User: The target is D-ribitol-5-phosphate phosphatase from Alistipes communis, and the binder is a 78-residue miniprotein.

Target: MIKNLVFDFGGIIADFEFSRALAAFERVGLKNPAEYLDSYHQRGFFRELESGRIGADEFVRRLGECAGREVSYAEAREAWLGFFLLPVSLERLACLEELRRDYRLYVLSNTNPFVMDWARSSEFSPAGKPLDAYFDKLFLSYEMKCMKPDRAIFDRMAAEAPLVPAETLFIDDSAANAAAGAALGYRTFCPRSNSDWREEVRRILGAGV

Starting binder: GKHVARRDGKIIEVSLSKDKQGNYAVKIEIFNEKGELLLVYAGEPRKSLDEAFEIEARDFPFLKEVIDAARAFHRARN

Modelled complex:
Amino acid sequence: MIKNLVFDFGGIIADFEFSRALAAFERVGLKNPAEYLDSYHQRGFFRELESGRIGADEFVRRLGECAGREVSYAEAREAWLGFFLLPVSLERLACLEELRRDYRLYVLSNTNPFVMDWARSSEFSPAGKPLDAYFDKLFLSYEMKCMKPDRAIFDRMAAEAPLVPAETLFIDDSAANAAAGAALGYRTFCPRSNSDWREEVRRILGAGV
Amino acid sequence: GKHVARRDGKIIEVSLSKDKQGNYAVKIEIFNEKGELLLVYAGEPRKSLDEAFEIEARDFPFLKEVIDAARAFHRARN
């Protein structure tokens, strides 16, 4: 019996368009942003940011070095927000509120402080609620200092929630992350990025009751 | 239809759909021996059947043999 739902953030809760982020970082002065950015796998100091090996200040400094100019925190934040197609769907958020009546809800995200500065603010939803308002706990790569698809992030989430993998539906649009979760005993759903997952999630939960 | 394979104690179903624009999408479902759903993957729509399967075989190399067999199965039906 499923008791927990674990959601990825990008492409699941908040729609994204990868080309917008590439354009945004190119405008900042990053010559070849595709060397660092991929839909599911960051590289270089971008990966160091997501893994928590460097913080926001160091990221901005490194971005400035690549751009050959001083780059502000606000400019870096705006570039990261370029990932997302806003506003976040009210229908998905309402679905999360409904699901939370019967399930514990968690986020498990490879993410960074700039995105979460926005997501954890009142700007996140059209209703003025932060991401935290919809979930029992957020498991964020840069805070945990480990990343999907590594086993460590899943094991720590299971211990800290707490939760049992066999009682948990893990929802992530990355094939590698979904495969990793399934190998660890999670029930998994890997939808297309930005797709409407609500009907399929209800089917998987056996809502035919 | 669905192409069905058994591998490592699991049942793997690979289905193909076509949308109103004529784009092809591959769906992969994995079940345990008890019939419990372990994984559902919904692939991106592609302009051709061959492209849809080629991308899934690339992205899921551990399922490549099953996906290639499913491609042959679905190509024979189209």

Where do they meet?

Expert: At a target strand running from Arg187 to Cys190, with its neighboring helices and loops. The binder's fourth strand pairs with it through backbone hydrogen bonds from Leu38, Val40 and Ala42. All structures and outcomes here are computed predictions, not measurements.

User: What does p.Leu38Val do to the starting binder?

Expert: Leu38 hydrogen-bonds through its backbone to target Thr188. The edit is computed to be neutral, so the start remains the current lead. Valine keeps that bonding and adds contact with target Arg187, apparently to little effect.

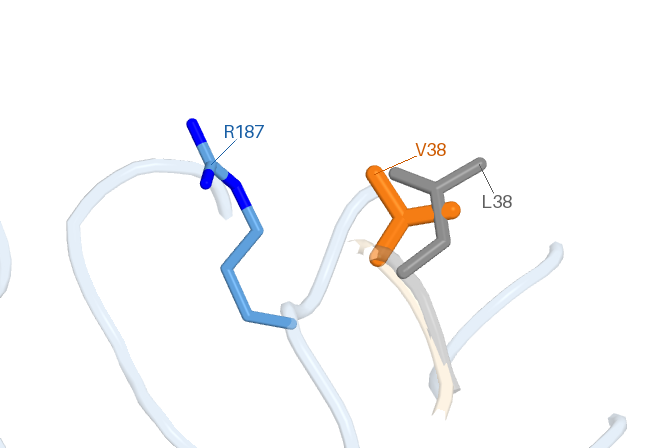
The p.Leu38Val edit, with the old side chain in gray, the new one in orange and target Arg187 in blue. Each close-up shows one of several predicted models, with close polar atoms joined by dashes; some don't hold up in repeat predictions, and the text doesn't count them.

User: And p.Glu29Trp?

Expert: Glu29, on the binder's third strand, forms a salt bridge with target Arg203 but lies near the like-charged target Glu200. This mutant also comes out neutral and is set aside. Tryptophan only grazes Glu200, and binder Lys27 is no longer close to Arg203, so lost attraction and relieved repulsion may cancel.

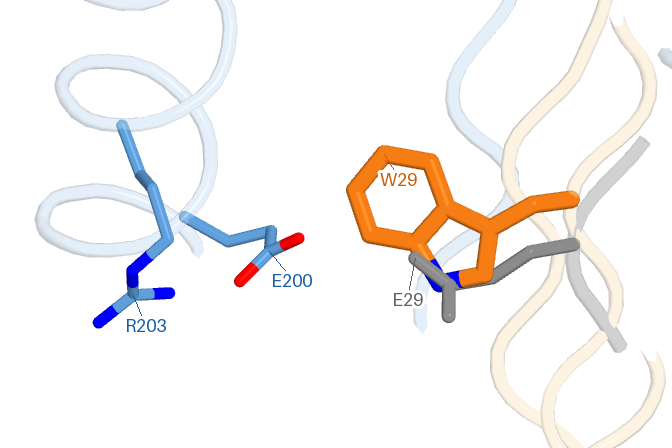
The p.Glu29Trp edit beside target Glu200 and Arg203.

User: How about p.Leu37Gln?

Expert: Leu37, in the loop before the binder's fourth strand, rests against target Ile204. The edit is computed to be unfavorable and is dropped. No reliable pose emerges, but polar glutamine plausibly suits that hydrophobic neighbor less well.

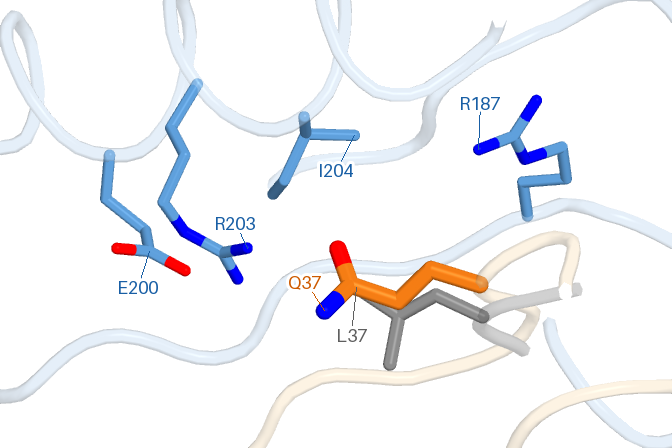
The p.Leu37Gln edit with target Arg187, Glu200, Arg203 and Ile204.

User: What happens with p.Phe60Leu?

Expert: Phe60 lies against target Ala175 from a binder loop. The change is computed to be favorable, and this mutant becomes the current lead. Leucine hardly reaches Ala175, but binder Tyr41 now meets it, and binder Glu56 and Asp59 form salt bridges with target Arg192. The smaller side chain may let its neighbors settle closer.

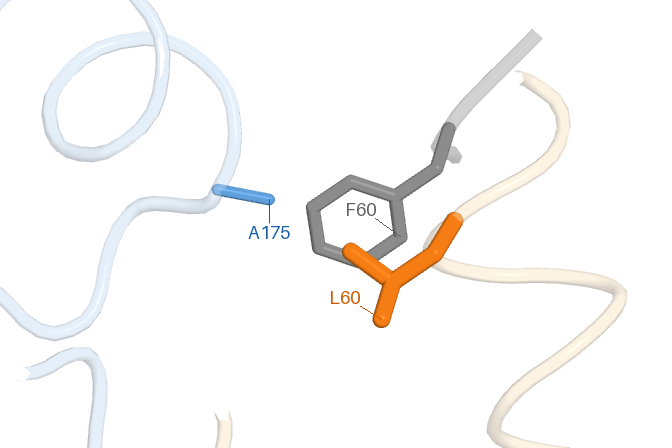
The p.Phe60Leu edit next to target Ala175.

User: And p.Val40Met on that lead?

Expert: Val40 pairs its backbone with target Thr188 and Cys190 and nestles against target Phe189 and Ile204. The computed effect is neutral, and valine stays. Methionine preserves the pairing and the Phe189 contact while trading Ile204 for target Glu200, suggesting room for another hydrophobic residue.

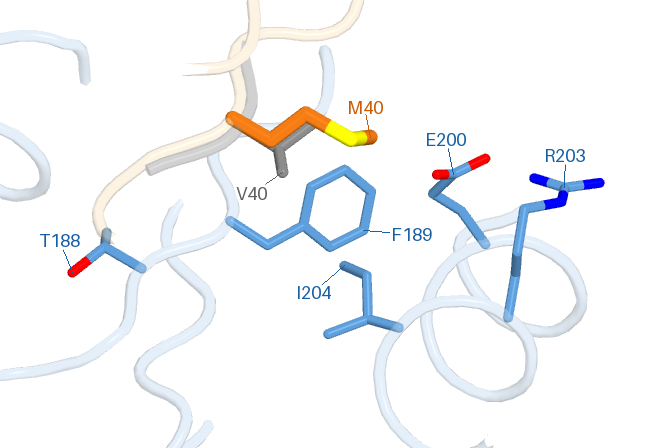
The p.Val40Met edit among target Thr188, Phe189, Glu200, Arg203 and Ile204.

User: What about p.Leu38Tyr?

Expert: In the current lead, Leu38 shares backbone hydrogen bonding with target Thr188. Tyrosine is computed to be strongly unfavorable, so leucine remains. The mutant cannot be placed with confidence. Since valine is tolerated, the bulky ring may be what disturbs the strand pairing.

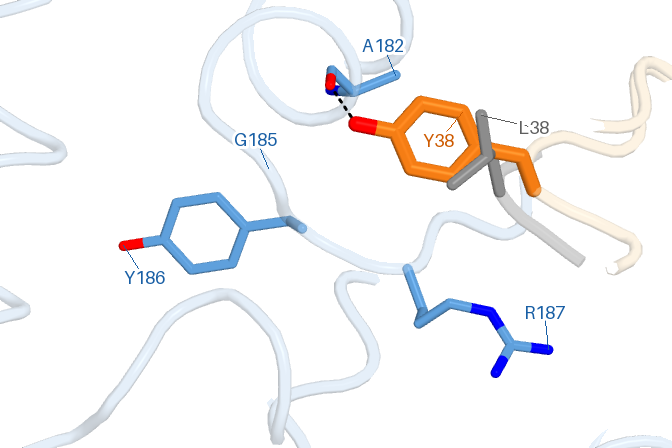
The p.Leu38Tyr edit with target Ala182, Gly185, Tyr186 and Arg187.

User: How does p.Leu37Gln fare with Leu60 in the binder?

Expert: Here Leu37 touches target Ile204 and also makes a backbone hydrogen bond to target Arg187. On this background the edit is computed to be very unfavorable, and it is discarded. Again there is no dependable pose, and lost hydrophobic contact remains a plausible cause.

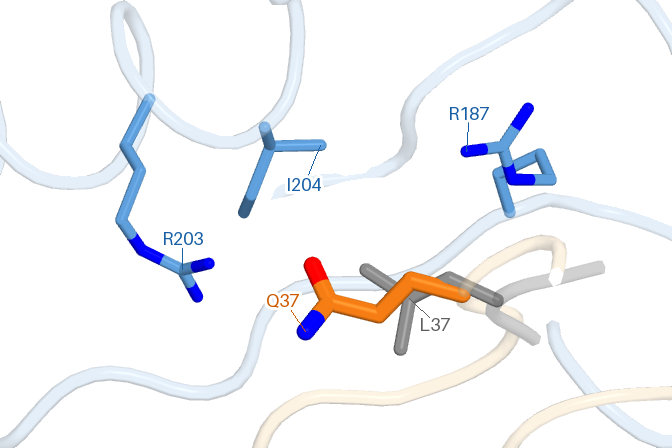
The p.Leu37Gln edit near target Arg187, Arg203 and Ile204.

User: What does p.Gly43Glu do?

Expert: Gly43, just past the binder's fourth strand, only brushes target Arg192. The mutant is computed to be about level with the current lead, which stands. Glutamate scarcely engages Arg192 either, while binder Glu56 and Asp59 lose their salt bridges to it, hinting that those bridges matter little.

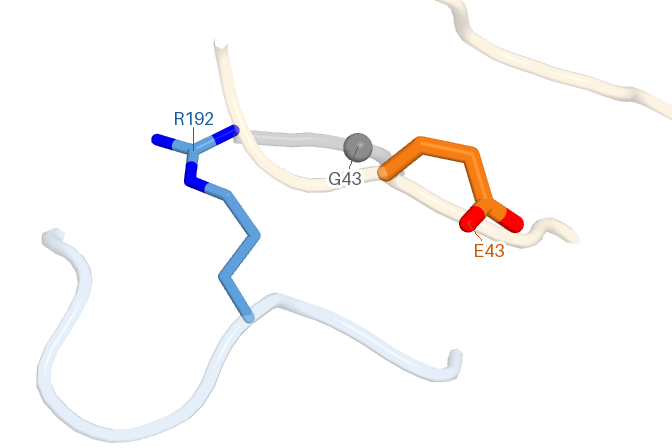
The p.Gly43Glu edit beside target Arg192.

User: And p.Tyr41Gln?

Expert: Tyr41, on the binder's pairing strand, lies against target Ala175 and Cys190. This replacement is computed to be highly unfavorable and is not kept. The complex has no trustworthy arrangement, possibly because glutamine cannot cover that largely nonpolar patch as a ring does.

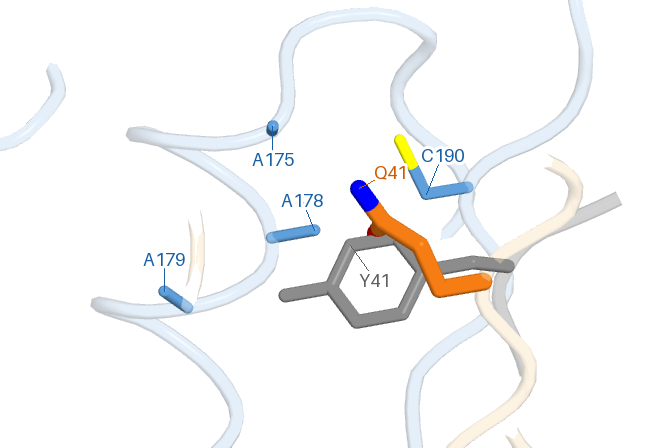
The p.Tyr41Gln edit with target Ala175, Ala178, Ala179 and Cys190.

User: How about p.Leu39His?

Expert: Leu39, on the same strand, contacts target Ala182 and Thr188. Histidine is computed to be strongly favorable, and it joins Leu60 in the current lead. It keeps the Ala182 contact and hydrogen-bonds to Thr188, probably suiting a spot that is part nonpolar and part polar.

Elsewhere, binder Pro45 and Phe62 gain contact with target Arg192 and Ala179, respectively. The binder loses Leu37's hydrogen bond to Arg187, Tyr41's contact with Ala175 and Glu56's salt bridge to Arg192.

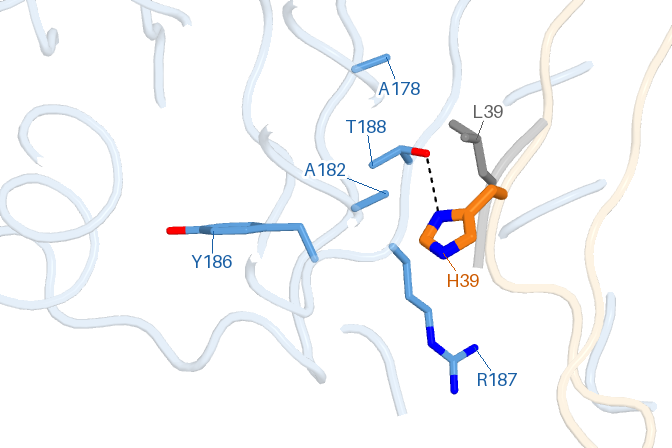
The p.Leu39His edit among target Ala178, Ala182, Tyr186, Arg187 and Thr188.

User: What happens with p.Val40Asp?

Expert: Val40 still pairs with target Thr188 and Cys190 and touches target Phe189 and Ile204. The computed outcome is sharply unfavorable, so valine is retained. Aspartate keeps the pairing and Phe189 but loses Ile204 and sits near target Glu200. Placing a charge on a hydrophobic patch beside another acid likely outweighs the new contacts of binder Leu37 with Ile204 and binder Ala42 with target Pro191.

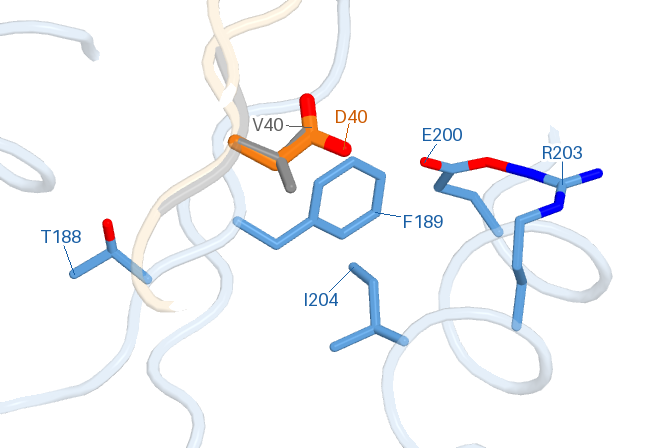
The p.Val40Asp edit with target Thr188, Phe189, Glu200, Arg203 and Ile204.

User: And p.His39Lys?

Expert: His39 touches target Ala182 and hydrogen-bonds to target Thr188. Lysine is computed to be unfavorable by a wide margin, and histidine stays. No convincing pose is found. A flexible, charged chain may fit poorly in a space that accepts leucine or histidine.

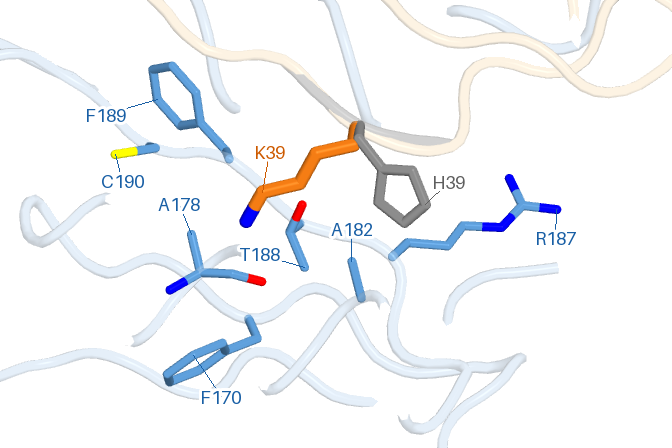
The p.His39Lys mutant laid onto the earlier design's pose, with target residues including Phe170, Ala182 and Thr188.

User: What about p.Ala25Gln?

Expert: Ala25, on the binder's third strand, has only glancing contact with target Arg192. The edit is computed to make no real difference and is left out. Glutamine's contact is just as faint, so the position seems peripheral.

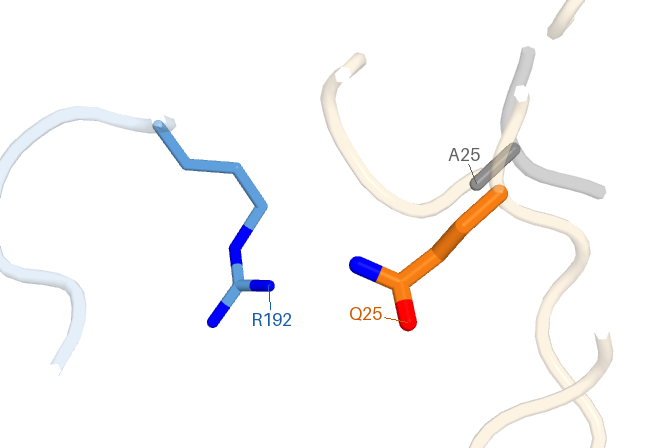
The p.Ala25Gln edit near target Arg192.

User: How does p.Gly43Trp fare?

Expert: In the current lead, Gly43 makes a backbone hydrogen bond to target Arg192. Tryptophan is computed to be unfavorable, so glycine remains. The new residue loses that bond and merely skims target Ala175 and Arg192, although binder Ala42 gains backbone pairing with Arg192. Given that glutamate is tolerated on an earlier lead, bulk may be the problem.

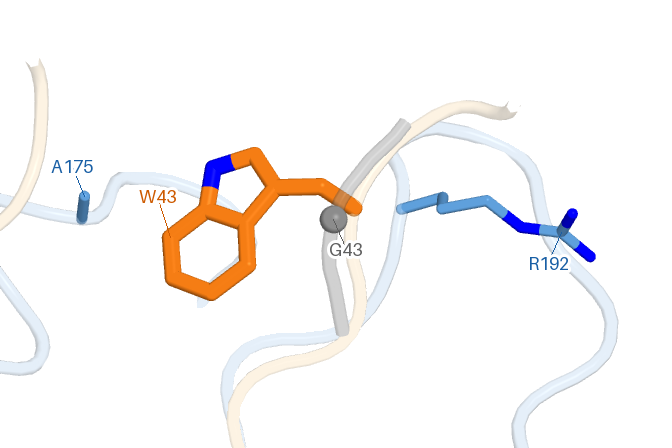
The p.Gly43Trp edit with target Ala175 and Arg192.

User: And p.Tyr41Leu?

Expert: Tyr41 now rests on target Cys190. This mutant is computed to be strongly unfavorable and is dropped. Leucine still touches Cys190, so the contacts do not explain the result. Together with the glutamine mutant, it suggests that tyrosine's size or ring matters.

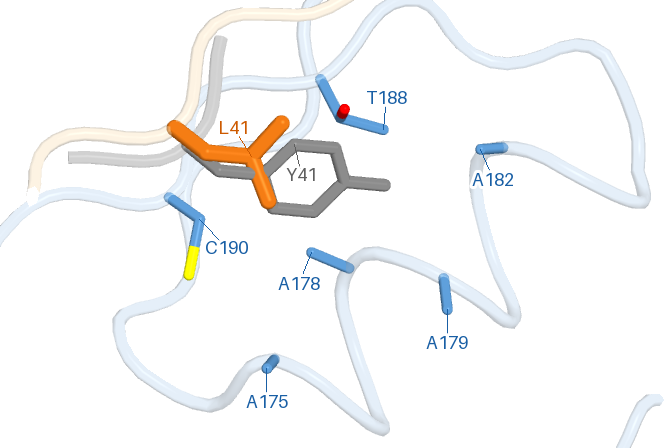
The p.Tyr41Leu edit among target Ala175, Ala178, Ala179, Ala182, Thr188 and Cys190.

User: What does p.Ala42Glu do?

Expert: Ala42 pairs its backbone with target Cys190. The edit is computed to be favorable and enters the current lead. Glutamate keeps the pairing and adds contact with target Phe189 and Pro191. The reach of its longer side chain probably outweighs its closeness to the like-charged target Glu200.

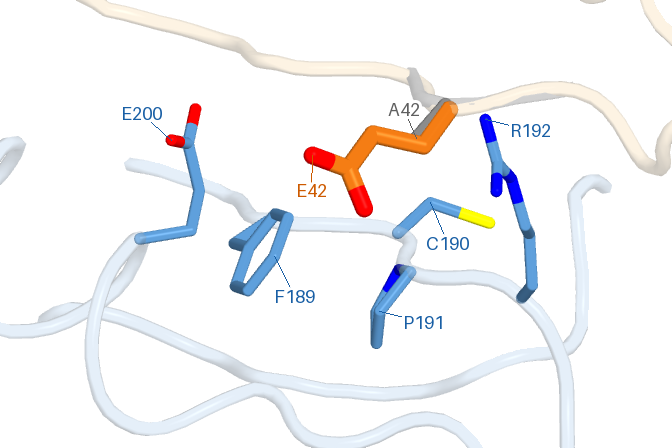
The p.Ala42Glu edit with target Phe189, Cys190, Pro191, Arg192 and Glu200.

User: Which design is best overall?

Expert: The one carrying p.Leu39His, p.Ala42Glu and p.Phe60Leu. It is computed to be far more favorable than the start, with a confidently predicted interface.

Its sequence: GKHVARRDGKIIEVSLSKDKQGNYAVKIEIFNEKGELLHVYEGEPRKSLDEAFEIEARDLPFLKEVIDAARAFHRARN

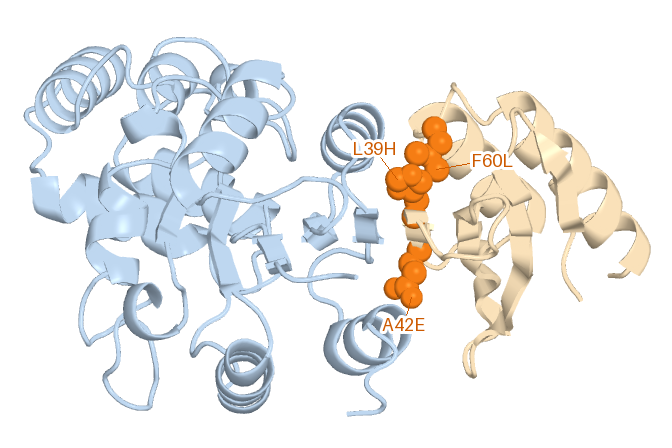
The whole final complex, with the target in pale blue, the binder in pale orange and side chains that differ from the start as orange spheres.

User: So what does this target want from a binder?

Expert: The predictions favor a strand whose positions 38, 40 and 42 pair with the backbone of target Thr188 and Cys190. Along that binder strand, they prefer leucine or valine at 38, hydrogen-bonding histidine at 39, hydrophobic valine or methionine at 40 and tyrosine at 41. At 42, they favor glutamate reaching target Phe189 and Pro191.

In the binder's loops, they favor leucine at 37 and leucine over phenylalanine at 60. Around this core, binder Lys27, Glu29 and Glu36 form modelled salt bridges with target Glu200, Arg203 and Arg187, respectively, though Glu29 appears replaceable. Binder residues 43 to 45 meet target Arg192, and binder Phe62 covers target Ala179.

The binder edits predicted to be worth avoiding are glutamine at 37, bulky rings at 38 or 43, lysine at 39, aspartate at 40, and glutamine or leucine at 41.